# Reading the surface of Spo0F through minibinder substitutions

The target is stage 0 sporulation protein F (Spo0F) from Bacillota, a response regulator in the phosphorelay that initiates spore formation.

Target sequence: MSEKVLIVDDQFGIRVLLKEVFEKDGYETYDASNGKLALELIEEKQPDLILLDMKIPGMDGLEILREIRNRDLNVNVIMMTAYGELEMINEAKKLGAIAHFAKPFDIDEVRRKIRTFFDS

The starting design is a helical minibinder of 88 residues: SVAEKALAKAARKIKKVLGMENKGIVDKHIELFREALEALSEKALERAFRLFIRAVSKIEGVSSKKKSRAYEIMGEAFMAVHEEIQSQ

Predicted complex (target, then binder):
């Protein structure tokens, strides 16, 4: 079965970019523009990995991660962060995030980290 | 318009990043974005961006970091055009 990736980011352009890249790499890819849709897709599709943006209007990335844990949703989360978000990265790690990427990110580095996760 | 100014700016910046030998790729895809805007078609806009990503990914002699910068710049233009389409 194909490995499933969910992308959570309010920027439509980022979702289009990552979805195109990950689908080319053979992942079954879903995307959500907000926390409510993200939580629904997690429960419905049961993705193996979530790429979660830290800065999302309304329910931000940490709030979404907390809700994932509060609902006991057993999913792996990689955070997408902005430059200088060290305290938020530390909090995400305490909530069980397995890694992070800083924006702007190098696409090949993202692809390699995702592959490494699935091969581990 | 705001979207047309964003497209002109993206074209100049991406050519600087990818090099002028790749200007044809840049101009082609900027025109596809402009056509999507004129058609007020989100579907055409998304297709144009996917085509840009595929075309740039195949460029030889350009680092992954520069390609990623080009994707980011075009993504900003994408958002500007998308917002203008939605406002119609």
């Amino acid at each position: 079965m194909s490995e499933k990736v969910l992308i959570v980011d309010d920027q439509f352009g980022i979702r289009v970019l990552l979805k195109e890249v990950f689908e080319k790499d053979g992942y079954e890819t879903y995307d959500a523009s907000n926390g409510k849709l993200a939580l629904e897709l997690i429960e419905e599709k049961q993705p193996d990995l979530i790429l979660l943006d830290m800065k999302i209007p309304g329910m931000d990335g940490l709030e979404i991660l907390r809700e994932i844990r509060n609902r006991d949703l057993n999913v792996n989360v990689i955070m997408m962060t902005a430059y200088g978000e060290l305290e938020m990265i530390n909090e995400a790690k305490k909530l069980g995030a397995i890694a992070h990427f800083a924006k702007p990110f190098d696409i090949d580095e993202v692809r390699r980290k995702i592959r490494t996760f699935f091969d581990s | 318009s705001v979207a047309e100014k964003a497209l002109a700016k993206a074209a100049r910046k991406i050519k600087k990043v990818l090099g002028m030998e790749n200007k044809g790729i840049v101009d082609k895809h900027i025109e596809l974005f402009r056509e999507a805007l004129e058609a007020l078609s989100e579907k055409a806009l998304e297709r144009a961006f996917r085509l840009f990503i595929r075309a740039v990914s195949k460029i030889e002699g350009v680092s992954s970091k520069k390609k990623s910068r080009a994707y980011e710049i075009m993504g900003e233009a994408f958002m500007a055009v998308h917002e203008e389409i939605q406002s119609q």

The site centers on a target helix carrying F12, G13, I14, V16 and L17, a largely nonpolar stretch followed by the acidic E20 and E23. Alongside it, a target loop runs from K103 through P104 and F105 to D106, leading into I107 and D108. The binder meets this surface with its third and fourth helices.

Every structure and binding effect described here is computed rather than measured. Each mutant is built on the current lead, the best design so far, and compared with it.

## 1. M79N

M79N, in binder helix 4, is predicted to strengthen binding greatly. The methionine rests against target Q11 and F12, whereas asparagine makes a hydrogen bond to the backbone of target G13. Backbone groups near the start of a helix often lack partners, which may be why a short polar side chain suits this spot. The mutant becomes the current lead.

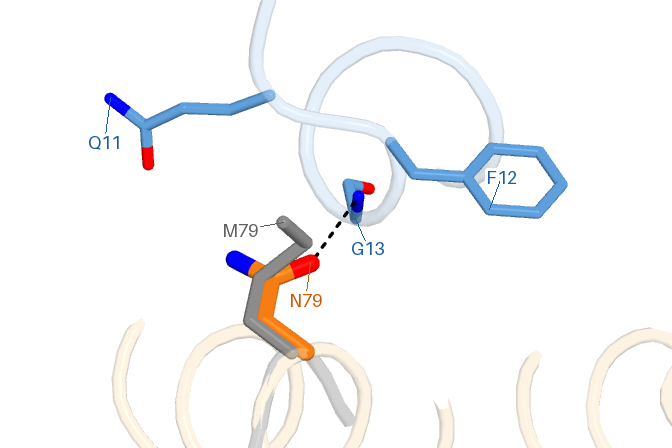
M79N beside target Q11, F12 and G13, with the old side chain in gray, the new one in orange and target residues in blue. Here and below, any dashes link polar atoms that lie close in one sampled model; the text follows the consensus of the predictions, so the two can differ.

## 2. K65D

Computed binding goes down with K65D in helix 4. Lysine and aspartate both only graze target D106, so the likely cause is electrostatic: a negative charge replaces a positive one beside an acidic patch. The current lead keeps K65.

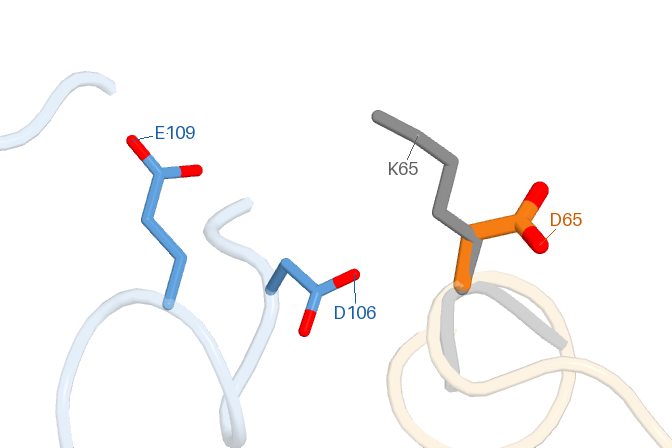
K65D with target D106 and E109.

## 3. I53V

I53V, in helix 3, is predicted to be strongly deleterious. Valine touches the same target residues as isoleucine, L17 and E20, so the contacts alone do not explain the size of the loss. With one carbon fewer, it may fill the space less snugly.

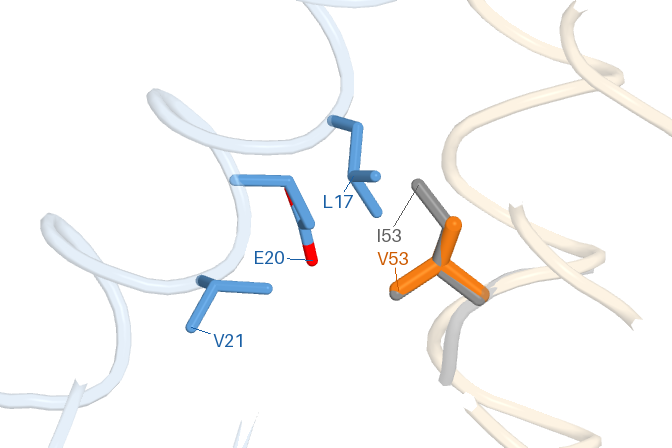
I53V near target L17, E20 and V21.

## 4. Y71R

The helix 4 substitution Y71R is computed to be highly unfavorable. Tyrosine lies against target L17 and I107, while the arginine mutant cannot be placed reliably on the target. A flexible, charged side chain is probably a poor replacement for a ring covering two nonpolar residues.

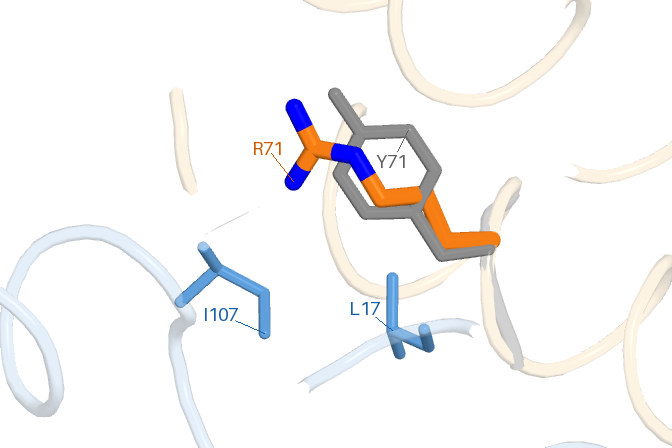
Y71R laid onto the earlier design's pose, with target L17 and I107.

## 5. I53M

I53M is predicted to weaken binding sharply. The modelled complex is too uncertain to say what becomes of the contacts with target L17 and E20. Since both the smaller valine and the longer, unbranched methionine lose ground, isoleucine's shape seems to matter as well as its hydrophobicity.

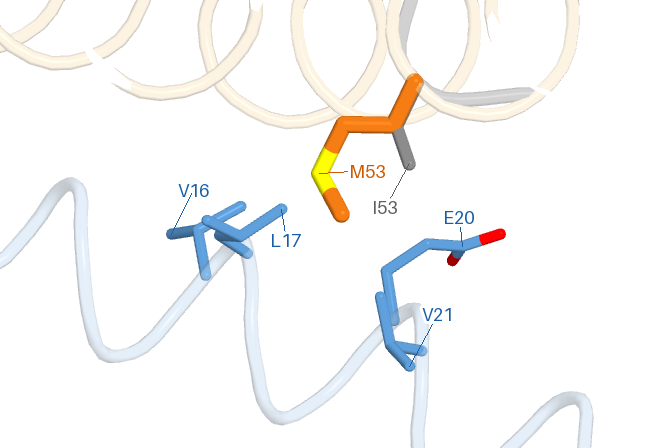
I53M overlaid on the earlier design's pose, near target V16, L17, E20 and V21.

## 6. S64L

With S64L in helix 4, computed binding drops steeply. Serine forms hydrogen bonds to target D106 and D108, and the leucine mutant has no dependable docking arrangement. Leucine's side chain cannot make those bonds, and its nonpolar bulk presumably sits poorly beside two carboxylates.

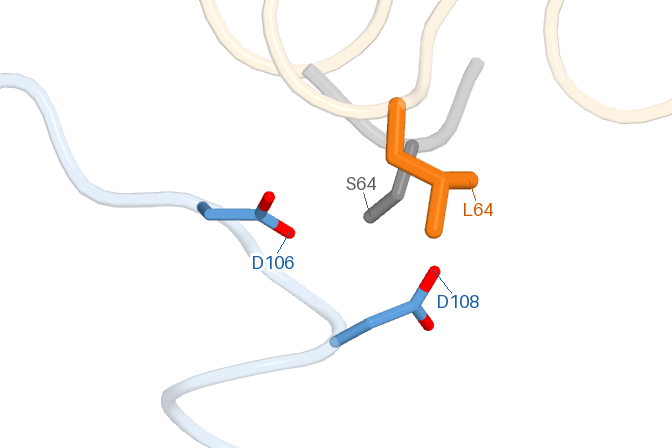
S64L with target D106 and D108.

## 7. G75A

G75A, also in helix 4, is predicted to stabilize the complex. Glycine scarcely reaches target G13, but alanine's methyl group settles against it. The methyl probably fills room left by a target residue with no side chain, and alanine also favors helix formation. A75 joins N79 in the current lead.

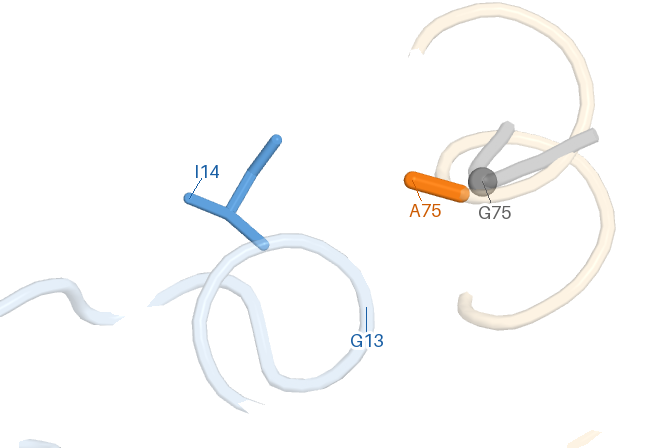
G75A opposite target G13 and I14.

## 8. S68L

S68L is predicted to destabilize the complex severely. This helix 4 serine sits against target D106 and hydrogen bonds to the backbone of I107. The mutant's placement is uncertain, but losing the hydroxyl that makes this bond is a plausible cause.

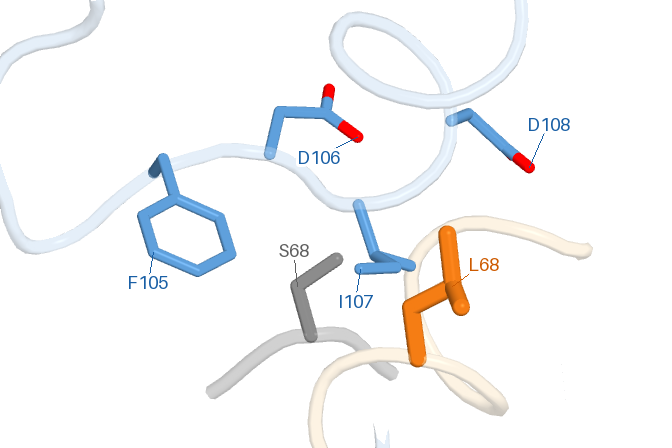
S68L beside target F105, D106, I107 and D108.

## 9. S68Y

At the same position, S68Y is computed to be very unfavorable. Tyrosine reaches target L17, P104, F105 and I107, but the backbone hydrogen bond disappears. Packing is also lost between binder E42 and target F12, and between binder S64 and target D108. Both substitutions suggest that position 68 needs a small hydrogen bonding group, for which extra nonpolar contact does not compensate.

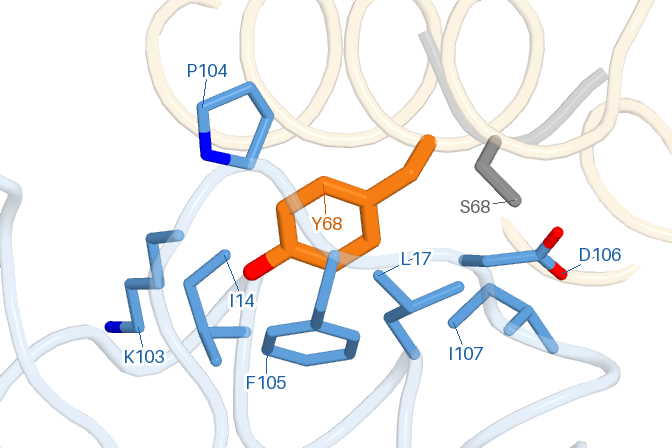
S68Y with target I14, L17 and K103 through I107.

## 10. R54Y

R54Y, in helix 3, is predicted to weaken binding. Arginine lies against target E20 and forms a salt bridge with it, while tyrosine only brushes target K24. The missing charge pair probably accounts for the decline.

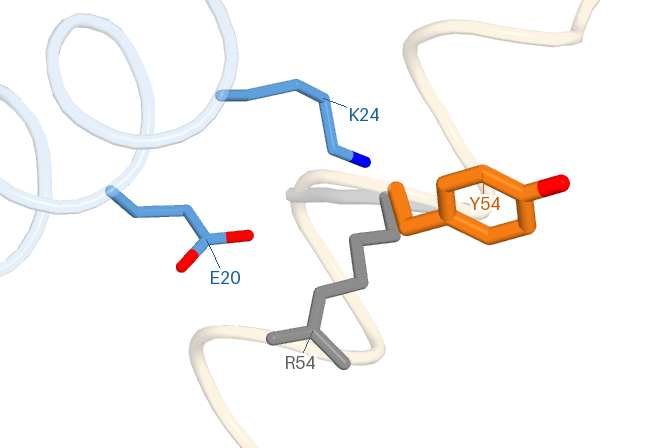
R54Y near target E20 and K24.

## 11. R50W

Computed binding falls a long way with R50W, one helical turn earlier. Arginine contacts target E20 in the current lead, and no trustworthy arrangement emerges for the tryptophan mutant. A bulky neutral ring may be hard to accommodate here, and it removes positive charge from beside an acidic surface.

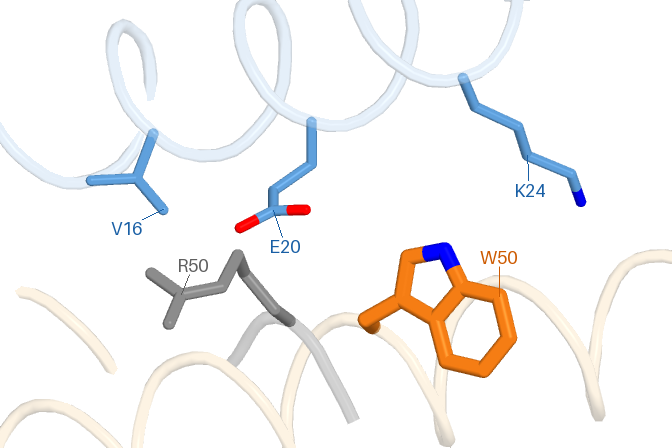
R50W with target V16, E20 and K24.

## 12. E72F

E72F, in helix 4, is predicted to be highly beneficial. Glutamate touches only target P104, whereas phenylalanine nestles among I14, L17, K103, P104 and F105. The ring appears to fill a mostly nonpolar pocket between the target's helix and loop. F72 is carried forward with A75 and N79.

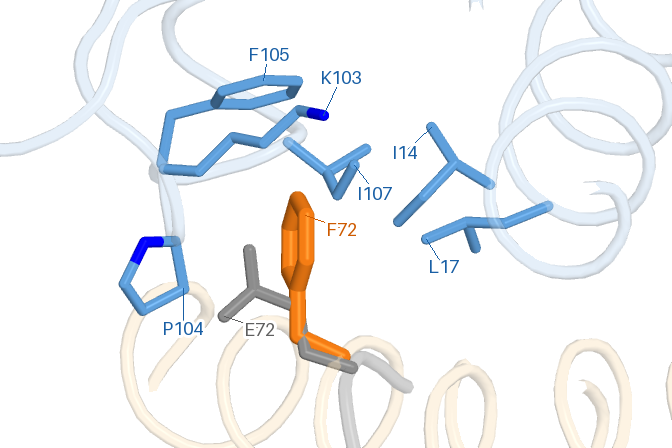
E72F among target I14, L17, K103, P104, F105 and I107.

## 13. F49Y

F49Y, in helix 3, is predicted to be roughly neutral. Either ring covers target G13, V16 and L17, so the added hydroxyl seems to be tolerated without contributing much. The current lead retains F49.

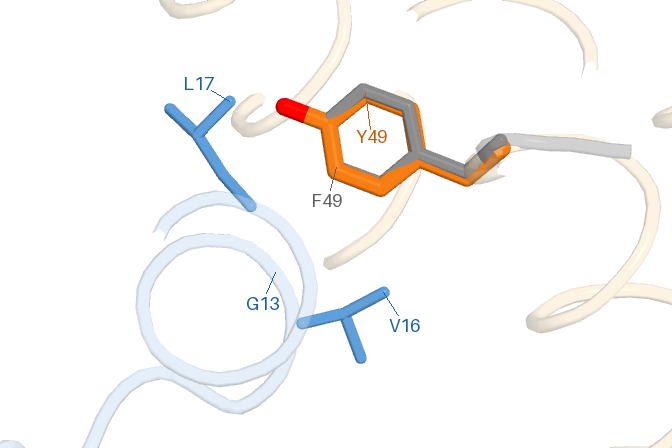
F49Y against target G13, V16 and L17.

## 14. F72Y

The same exchange at position 72, F72Y, is computed to be unfavorable. Tyrosine keeps the contacts with target I14, K103, P104 and F105 but loses L17. Its hydroxyl may be costly to bury or may nudge the ring out of place.

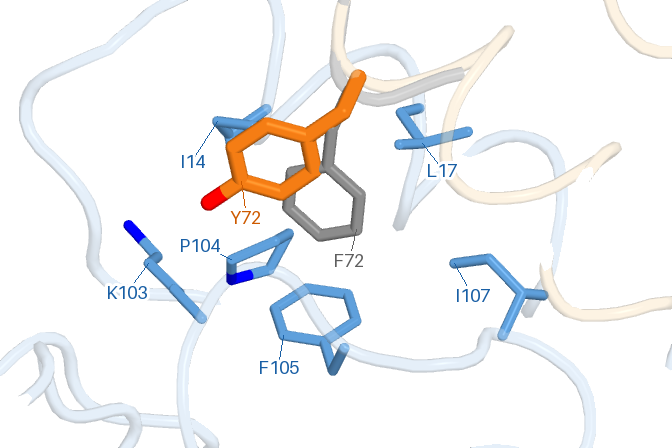
F72Y with target I14, L17, K103, P104, F105 and I107.

## 15. F49I

F49I is predicted to be deleterious. Isoleucine holds on to target V16 and picks up F12, but gives up G13 and L17.

Other contacts shift too. Binder L45 gains target F12 and binder A75 gains I14, while binder F72 loses L17 and binder F78 loses F12 and V16. Binder R50 also ends up near the like charge of target K19. A broad ring at position 49 may therefore help seat both helices.

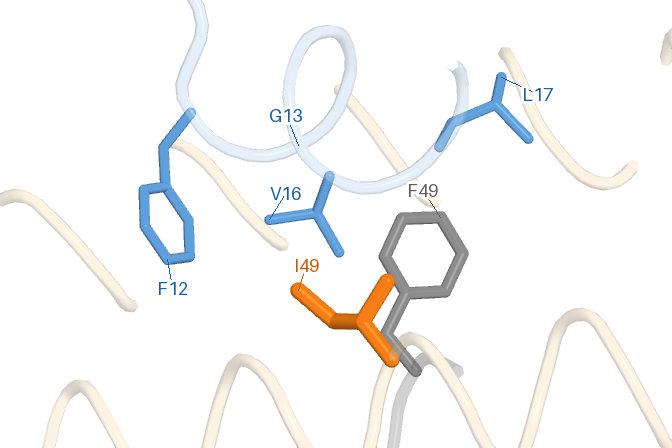
F49I beside target F12, G13, V16 and L17.

## 16. F72D

F72D sends computed binding down sharply. In place of the ring's extensive packing, aspartate makes only glancing contact with target I14 and P104. Like the original glutamate, it probably leaves the pocket unfilled and places a charge against nonpolar groups.

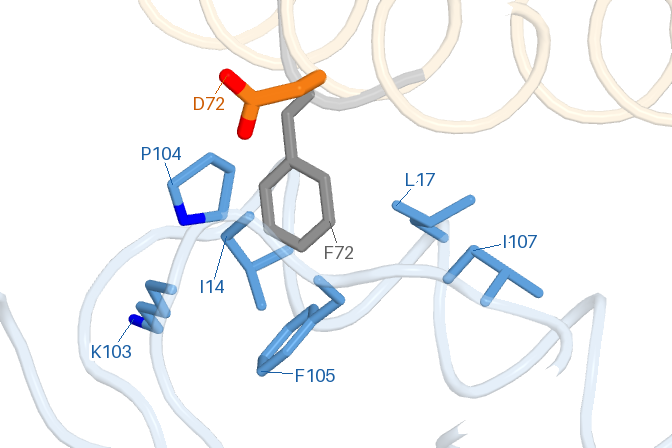
F72D near target I14, L17, K103, P104, F105 and I107.

## What the target wants from a binder

The best design overall carries E72F/G75A/M79N: SVAEKALAKAARKIKKVLGMENKGIVDKHIELFREALEALSEKALERAFRLFIRAVSKIEGVSSKKKSRAYFIMAEAFNAVHEEIQSQ

It is predicted to bind far more strongly than the starting design, and its interface is modelled with confidence.

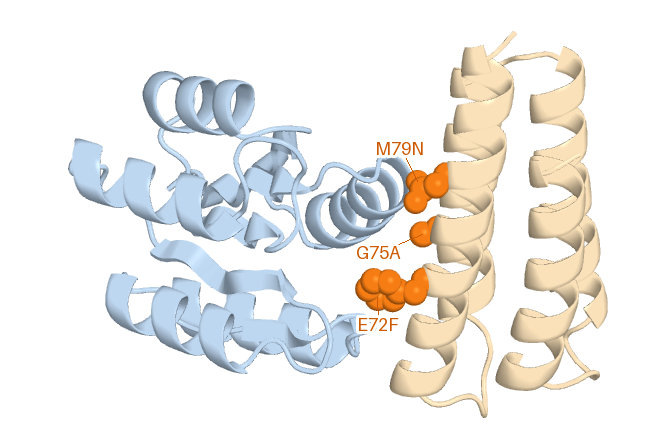
The final complex, with the target in pale blue, the binder in pale orange and the E72F/G75A/M79N side chains as orange spheres.

The predictions favor a closely fitted nonpolar center. On the binder, that means phenylalanine at 72 between the target's helix and loop, phenylalanine or tyrosine at 49, isoleucine at 53, tyrosine at 71 and alanine at 75 opposite target G13. Binder E42, E46, F78 and H82 surround target F12, although no mutant tests them.

Around that center, the predictions favor specific polar partners. Binder N79 hydrogen bonds to target Q11 and the G13 backbone in the final model. Serines at binder positions 64 and 68 engage target D106, D108 and the I107 backbone. Binder R50 and R54 pair with target E20, with R50 also reaching E23.

The changes to avoid, by these predictions, are bulky side chains at 64 or 68, negative charge at 65 or 72, arginine at 71, and aromatic rings in place of the arginines at 50 and 54. Even conservative substitutions such as I53V and F72Y lower computed binding, so the center appears to need the matching shape as well as nonpolar character.